Substitutions in an antibody Fv modelled against bacterial ribosomal protein uL24

The target, large ribosomal subunit protein uL24, had the sequence: MKKIKIKKDDQVLVIAGKDKGKKGNVIRVITSKNQAVVEGVNISTRHIKARPGVSQTGIVKGESPIHISNLLLVDPETGKSGRAYKKKLEDGSKVRMVKSGRR

The starting antibody Fv had the sequences: VH: QVQLQQPGAELVKPGASVKLSCKASGYTFTDYFMHWVKQRPGRGLEWIGRIYPGDGNTKYNEKFKSKATLTVDKPSSTAYMQLSSLTSEDSAVYYCARKIYSLGYGLDYWGQGTTVTVSS VL: QAVVTQESALTTSPGETVTLTCRSSTGAVTNGYLANWVQEKPDHLFTGLIGGTSKRVPGVPARFSGSLIGNKAALTITGAQTEDEAIYFCALLYNGLWVFGGGTKLTVL

This is the structural model for those sequences.
Amino acid sequence: MKKIKIKKDDQVLVIAGKDKGKKGNVIRVITSKNQAVVEGVNISTRHIKARPGVSQTGIVKGESPIHISNLLLVDPETGKSGRAYKKKLEDGSKVRMVKSGRR
Amino acid sequence: QVQLQQPGAELVKPGASVKLSCKASGYTFTDYFMHWVKQRPGRGLEWIGRIYPGDGNTKYNEKFKSKATLTVDKPSSTAYMQLSSLTSEDSAVYYCARKIYSLGYGLDYWGQGTTVTVSS
Amino acid sequence: QAVVTQESALTTSPGETVTLTCRSSTGAVTNGYLANWVQEKPDHLFTGLIGGTSKRVPGVPARFSGSLIGNKAALTITGAQTEDEAIYFCALLYNGLWVFGGGTKLTVL
Repeated sequence: MKKIKIKKDDQVLVIAGKDKGKKGNVIRVITSKNQAVVEGVNISTRHIKARPGVSQTGIVKGESPIHISNLLLVDPETGKSGRAYKKKLEDGSKVRMVKSGRR
Repeated sequence: QVQLQQPGAELVKPGASVKLSCKASGYTFTDYFMHWVKQRPGRGLEWIGRIYPGDGNTKYNEKFKSKATLTVDKPSSTAYMQLSSLTSEDSAVYYCARKIYSLGYGLDYWGQGTTVTVSS
Repeated sequence: QAVVTQESALTTSPGETVTLTCRSSTGAVTNGYLANWVQEKPDHLFTGLIGGTSKRVPGVPARFSGSLIGNKAALTITGAQTEDEAIYFCALLYNGLWVFGGGTKLTVL
């Protein structure tokens, strides 16, 4: 997977693992680890102990990060999924495009 | 600069067909969806459908699926909408509007519309 | 069928901040609805303002901004001007299908 430009609120398709075939919205991106947290994807249960600076403790169920290599960008207008690339427009701005090939 | 040129008016008879044009200039025609929108007084705007000139892919509002046919001519950078079996309900102003084939951008440039009048 | 609802009319004054809203009958409006805002002036002069909820079309004055407020899409005009008197439509994307709101007539007095 080439570097993809995944952003918060993007719709993505999971292409590997237990959640393969799921689509969900990106809750956040963890750029340092090339990971994203996706709504409804990679749900796990954790026991979180009380510590300074931790606002939620106990048994917690939530979305764990998934590596961006397991995700394709979905174009919500067409429903097509694929690798993202950037295209420079006539006014000099860059936009993200979805290369055709997966749904 | 970006322009979408539409004829100002079409007068047609009930039961006939009309083919409306939208000539694009000032941008790469195949990089943008072309959308078509209907406006009648007091009824707001209705989305008819869109075509992607890059591959000819179409999507229609179900209400218009049997009424409208969207096509393009890439060499002339012209989008077309054919309206069939015209009735008085088809009298309206019809707009073309473009949208980038990408995430997060909007319907930025609009034609000035073609007024279609279906005479009894 | 999804219904997109806007205020029918709003009045403001030059220099004031006014916010127009765009509500979906199906629930809270998120960024995935790709909210669009367009301006109609006489005679059928349509100009795109905002797409993708908050992305200003190049050349649109900075006083126009888009956001999500209270489960609705919103168009905010900060420091309204007399030339902003117009009809404003929003459109929301539902599974590849666009639905327009009824439009808001903005009067600037």

The site combined strand residues, including Asp9, Leu73, Asp75, Lys80, Lys87, Leu89 and Ser93 through Val98, with loops bearing Pro76, Glu77, Thr78, Glu90 and Asp91. All structures and binding effects described here were computed, and none was measured. Antibody residues carry the prefix VH or VL and are numbered sequentially along each chain; residues without a prefix belong to the target. Each design was made from, and compared with, the best one so far, termed the incumbent.

The first design, VL Leu93His/Trp98Gln, altered two CDR-L3 residues. VL Leu93 had packed against Pro76 and Glu77, while VL Trp98 lay against Glu77 and hydrogen-bonded to it. Predicted binding was reduced, and the complex could not be modelled with confidence. The two polar replacements may have removed a supporting surface for this target loop, although their effects could not be separated.

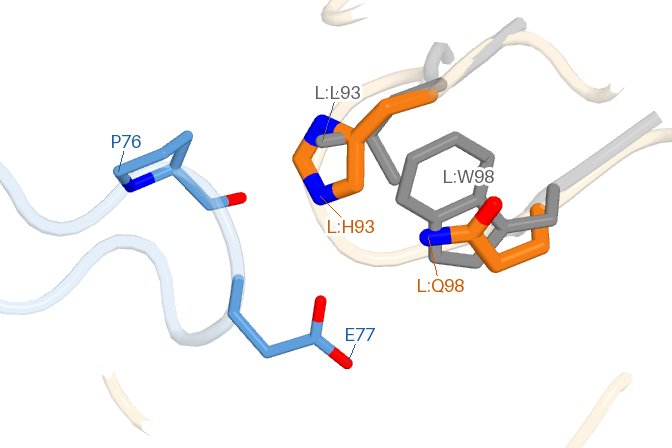
VL Leu93His/Trp98Gln beside Pro76 and Glu77, with old side chains in gray, new ones in orange and target residues in blue. Each close-up shows one of several predicted models, with close polar atoms joined by dashes; the text goes by what most predictions agree on, which may be fewer bonds.

VH Tyr101Asn replaced a CDR-H3 ring that rested on Met97. This improved predicted binding, and the design became the incumbent. The asparagine still touched Met97 and added a hydrogen bond to the Arg96 backbone, while VH Ser102 gained one to Asp75, though some packing on Glu77 and Val95 was lost. A short amide plausibly suited the exposed polar groups of this strand better than a bulky ring.

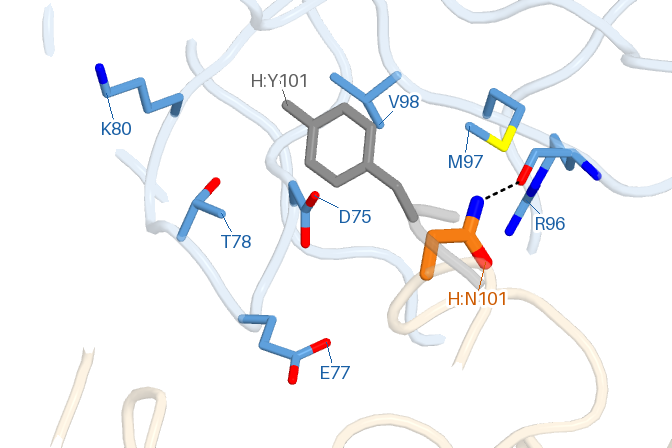
VH Tyr101Asn with Asp75, Glu77, Arg96, Met97 and nearby target residues.

In CDR-H1, VH Asp31Asn/Tyr32Arg changed an aspartate that formed a salt bridge with Lys87 and a tyrosine that hydrogen-bonded to Glu90. Predicted binding was greatly reduced, and no reliable arrangement of the complex emerged. Removing an acid and adding a base near Lys87 may have been electrostatically unfavorable, but neither substitution was tested alone.

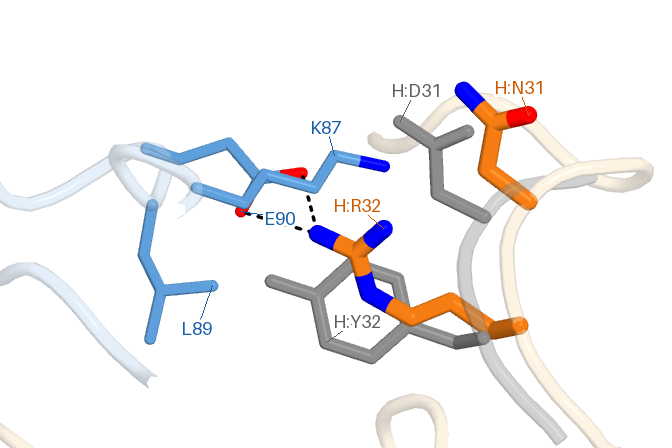
VH Asp31Asn/Tyr32Arg with Lys87, Leu89 and Glu90.

VH Ile100Leu exchanged one isomer for another in CDR-H3, where the isoleucine packed on Leu89 and Val95. Predicted binding improved, so the leucine was carried forward alongside VH Asn101. It lay against Met97 instead, packing on Glu77 returned, and VH Asp55 formed a salt bridge with Lys80. Against this, the salt bridge to Lys87 and both recently gained hydrogen bonds disappeared. Moving the side-chain branch away from the backbone may have let the loop settle differently, but the contacts offered no single explanation.

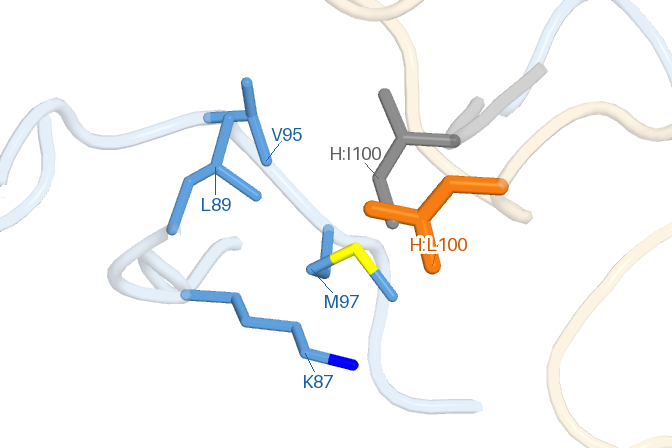
VH Ile100Leu with Lys87, Leu89, Val95 and Met97.

VL Gly96Tyr added a ring at a CDR-L3 position whose backbone hydrogen-bonded to that of Pro76. The result was reduced predicted binding. The tyrosine spread across Pro76 through Gly79, but the backbone bond was gone. A rigid aromatic group was perhaps poor compensation on this largely polar, acidic loop.

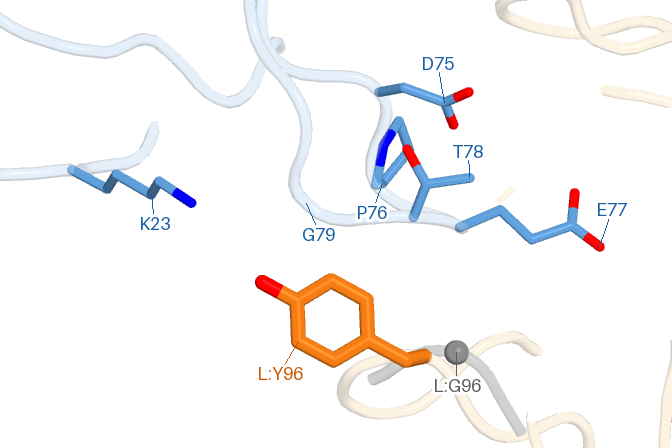
VL Gly96Tyr with the target stretch from Asp75 to Gly79.

At the tip of CDR-H3, VH Leu103Pro replaced a residue that packed on Leu73 and Pro76 and made a backbone-to-backbone hydrogen bond with Arg96. Predicted binding was sharply reduced. Of those contacts, the proline kept only Pro76, and neighboring loop residues lost Met97, Val95 and one contact with Leu89. Proline lacks an amide hydrogen, constrains the backbone and has little reach, so it probably disturbed both the strand pairing and the hydrophobic fit.

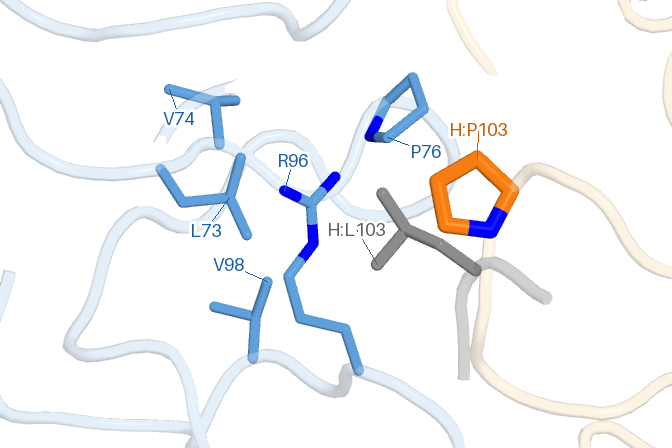
VH Leu103Pro with Leu73, Val74, Pro76, Arg96 and Val98.

VH His35Phe altered a CDR-H1 residue that, in the incumbent, only grazed Glu77. Predicted binding was essentially unchanged, and the histidine was retained. Phenylalanine made equally marginal contact, suggesting that either ring could be accommodated, and a few contacts gained elsewhere brought no net benefit.

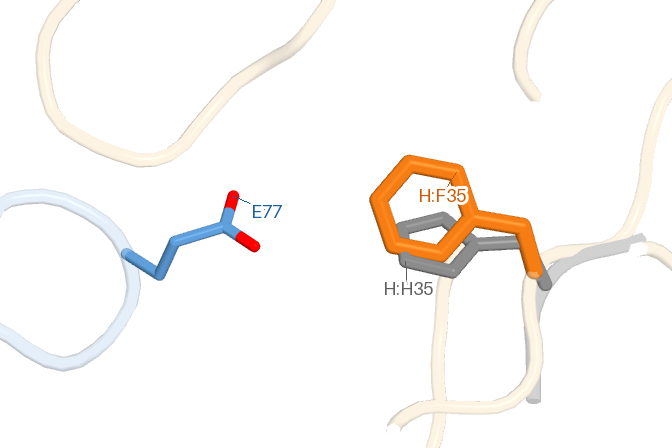
VH His35Phe beside Glu77.

VL Gly32Arg introduced a long, basic side chain in CDR-L1, where the glycine had scarcely reached Asp9. It reduced predicted binding. The arginine lay against Asn25 and formed no salt bridge with Asp9. The loop may have depended on glycine's conformational freedom, but the contacts left the cause open.

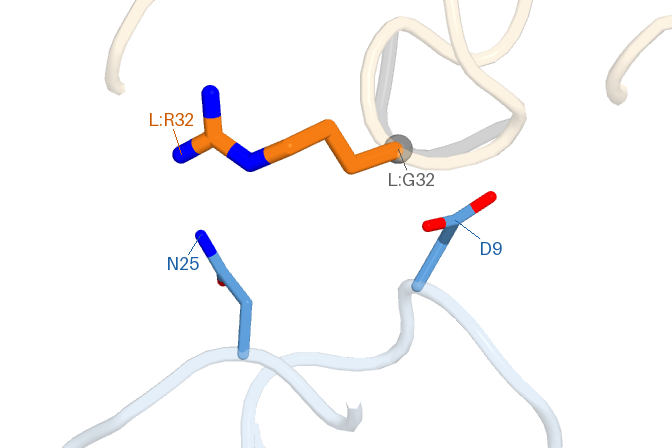
VL Gly32Arg with Asp9 and Asn25.

VH Tyr105Arg replaced a CDR-H3 ring that covered Leu89 and Val95. A large reduction in predicted binding followed. The arginine kept Val95 and hydrogen-bonded to Ser93, while VL Lys55 lost its contacts with those same two residues. The new side chain therefore seemed to displace the lysine, crowding a second positive charge onto a partly hydrophobic surface.

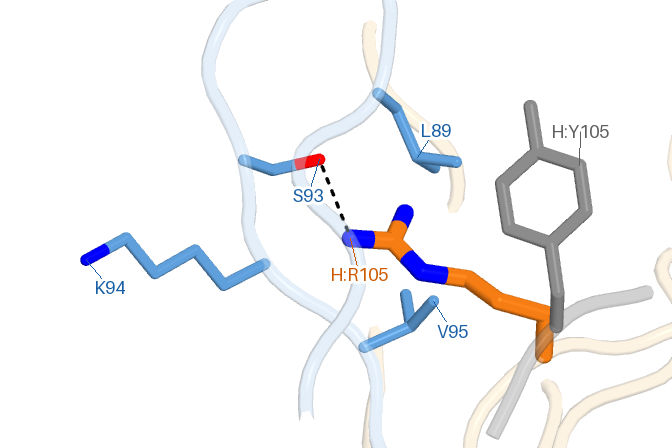
VH Tyr105Arg with Leu89, Ser93, Lys94 and Val95.

The next design combined VH Phe33Leu with VL Leu34Ile. The phenylalanine had packed on Glu77 and Thr78, and the leucine on Pro76. Together the substitutions reduced predicted binding. VH Leu33 reached only Glu77, VL Ile34 made no stable contact, and backbone hydrogen bonds to Asp9 and Pro76 were lost. Shape apparently mattered around this loop even when hydrophobicity was conserved, though the share of each substitution was unknown.

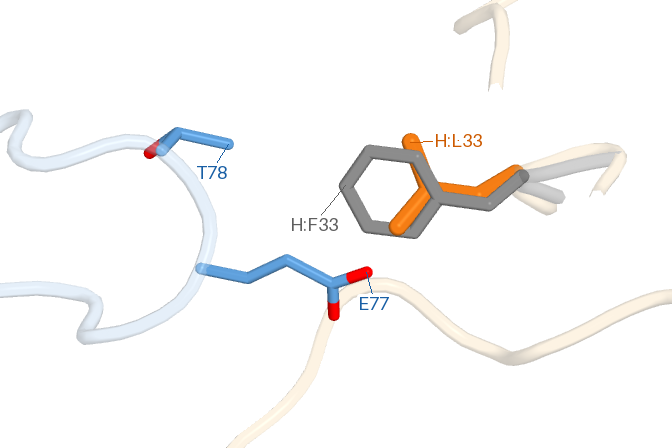
VH Phe33Leu with Glu77 and Thr78.

VH Tyr105Phe removed just the hydroxyl from the ring lying over Leu89 and Val95. Predicted binding remained about the same, as did the incumbent. Phenylalanine packed on both residues, so the hydroxyl appeared dispensable.

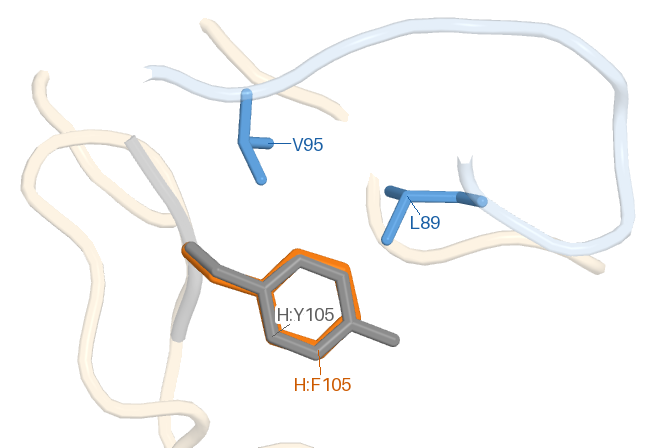
VH Tyr105Phe with Leu89 and Val95.

VL Thr30Glu placed an acid at a CDR-L1 position that packed against Asp9. Predicted binding was severely reduced. The Fv shifted on the target, the glutamate ended up against Glu39, and contacts with Thr78, Lys80 and Met97 were lost. With two acidic target residues in reach, charge repulsion was a likely contributor.

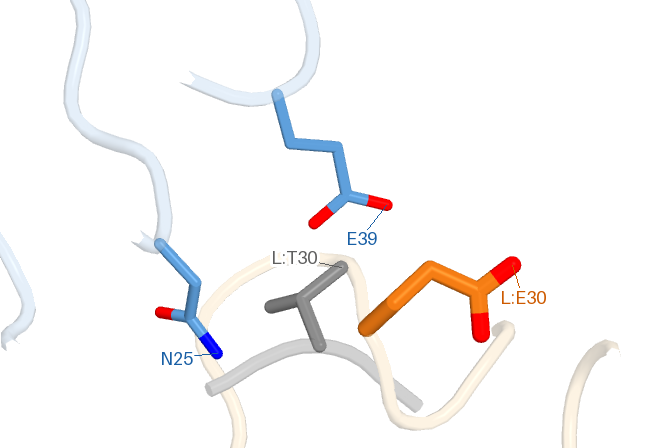
VL Thr30Glu with Asn25 and Glu39, the old binder superimposed on the new pose.

VH Ser102Glu lengthened and charged a small CDR-H3 residue that rested on Val95. This greatly reduced predicted binding. The glutamate touched Val95 and Arg96 without forming a salt bridge, and the backbone bond between VH Leu103 and Arg96 was lost, as were hydrogen bonds to Asp9 and Ser93. The larger side chain probably prevented the loop from sitting closely against the strand.

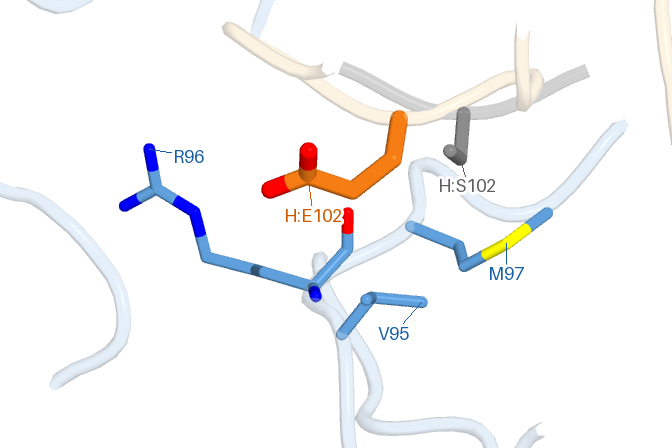
VH Ser102Glu with Val95, Arg96 and Met97.

In CDR-L2, VL Lys55Glu reversed the charge of a residue that hydrogen-bonded to Ser93 and packed on Val95. The reduction in predicted binding was large. The glutamate found no lasting partner, and the backbone bond to Pro76 also disappeared. Lysine's long aliphatic stem and terminal donor presumably fitted this spot, whereas a shorter acid may have been repelled by nearby Asp91.

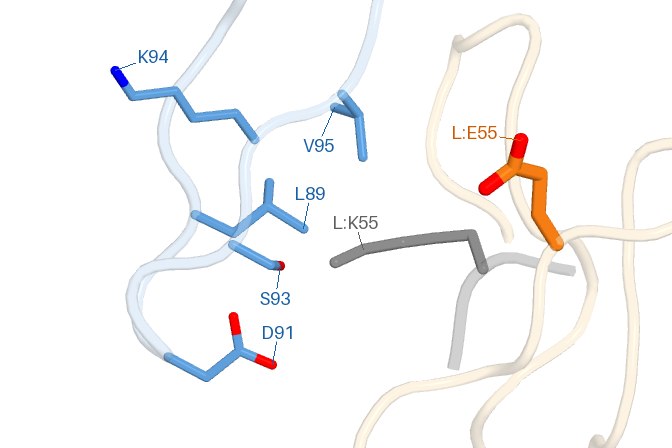
VL Lys55Glu with Leu89, Asp91, Ser93, Lys94 and Val95.

VH Asp55Thr removed the CDR-H2 carboxylate paired with Lys80. Predicted binding was effectively unchanged, and the substitution was not kept. The threonine packed against the target's C-terminal Arg103. Either the salt bridge had contributed little or this new contact offset its loss.

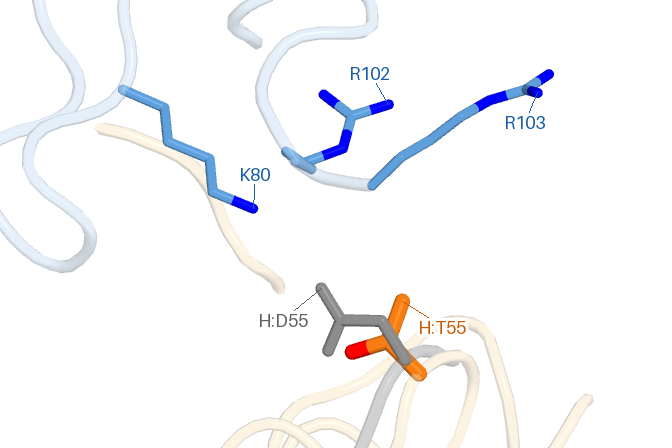
VH Asp55Thr with the target's Lys80, Arg102 and Arg103.

VL Thr30Tyr/Pro58Leu enlarged two residues, the threonine against Asp9 and a CDR-L2 proline against Leu89 and Asp91. The pair reduced predicted binding. The leucine kept the proline's contacts and added Glu90, but the tyrosine left Asp9 and merely brushed Asn25. As with glutamate, a larger residue at VL position 30 failed to hold Asp9, although the loss of the rigid proline could also have been responsible.

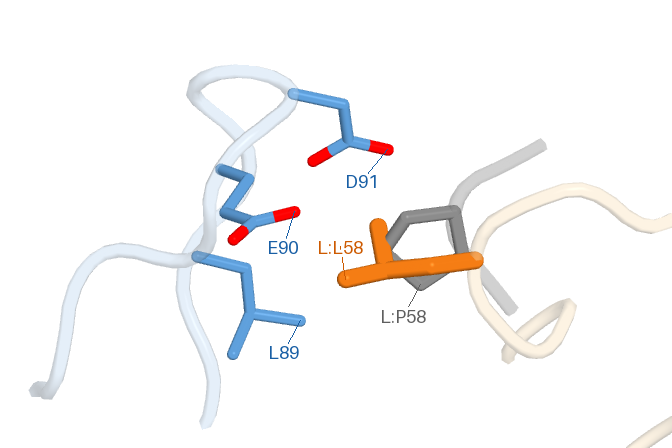
VL Pro58Leu with Leu89, Glu90 and Asp91.

VH Tyr105Ser was paired with VL Gly96Arg, changing the ring over Leu89 and Val95 and the glycine whose backbone bonded to Pro76. Predicted binding improved, making this the new incumbent. The serine barely reached Val95, and VH Leu100 left Met97, while the arginine packed along Glu77 and Thr78 and VL Pro58 gained Glu90. A flexible cation may have suited the acidic loop better than tyrosine had, although no salt bridge was seen. Serine, unlike arginine at VH position 105, left the VL Lys55 contacts intact, suggesting that the earlier penalty came from interference more than from losing the ring. Neither substitution could be credited individually.

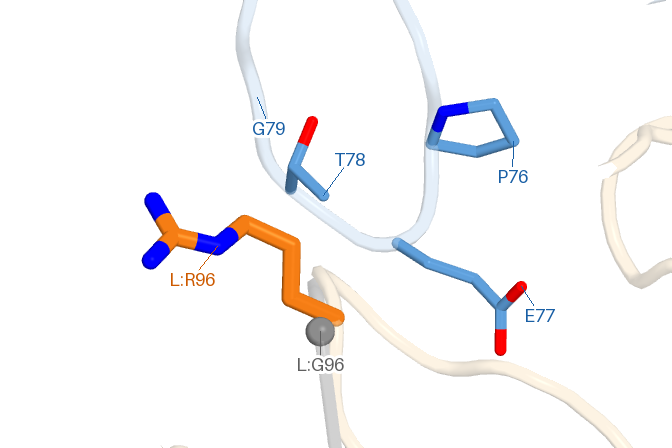
VL Gly96Arg with Pro76, Glu77, Thr78 and Gly79.

This design was the best overall, carrying VH Ile100Leu/Tyr101Asn/Tyr105Ser and VL Gly96Arg. Its interface was modelled with confidence, and predicted binding was greatly improved over the start. Its sequences were: VH: QVQLQQPGAELVKPGASVKLSCKASGYTFTDYFMHWVKQRPGRGLEWIGRIYPGDGNTKYNEKFKSKATLTVDKPSSTAYMQLSSLTSEDSAVYYCARKLNSLGSGLDYWGQGTTVTVSS VL: QAVVTQESALTTSPGETVTLTCRSSTGAVTNGYLANWVQEKPDHLFTGLIGGTSKRVPGVPARFSGSLIGNKAALTITGAQTEDEAIYFCALLYNRLWVFGGGTKLTVL

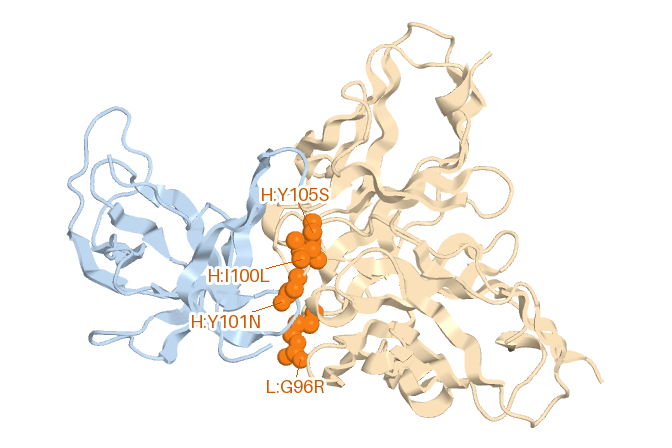
The whole final complex, with the target in pale blue, the Fv in pale orange and side chains that differ from the start as orange spheres.

Taken together, the predictions favored a binder that enclosed the Pro76 to Thr78 loop while pairing with the strand around Arg96. The loop was held by aromatic VH Phe33 and VL Trp98, aliphatic VL Leu34 and VL Leu93, and basic VH Lys99, VH Arg50 and VL Arg96, with VH Lys99 supplying the salt bridge to Glu77. Along the strand, the preferred CDR-H3 had leucine at VH position 100, a short amide at 101, a small residue at 102, and a leucine at 103 that both packed on Leu73 and Pro76 and bonded through its backbone to Arg96. In the final model VH Leu100 lay against Lys87 and VH Asn101 hydrogen-bonded to Asp75, so their exact partners were less constant than their place in the loop. At the flanks, the predictions favored lysine at VL position 55 for Ser93 and Val95, and compact VL Thr30 and VL Asn31 against Asp9.

VH positions 35 and 55 tolerated the changes tried, and VH position 105 did not appear to require a ring. The predictions argued against acids at VL positions 30 and 55 or VH position 102, proline at VH position 103, arginine at VH position 105 or VL position 32, and tyrosine at VL position 96. They also disfavored the paired changes in CDR-H1 beside Lys87 and those that stripped packing from the Glu77 loop. An isolated salt bridge was a poor guide, since the one between VH Asp31 and Lys87 reappeared in many designs with reduced predicted binding and was absent from the best.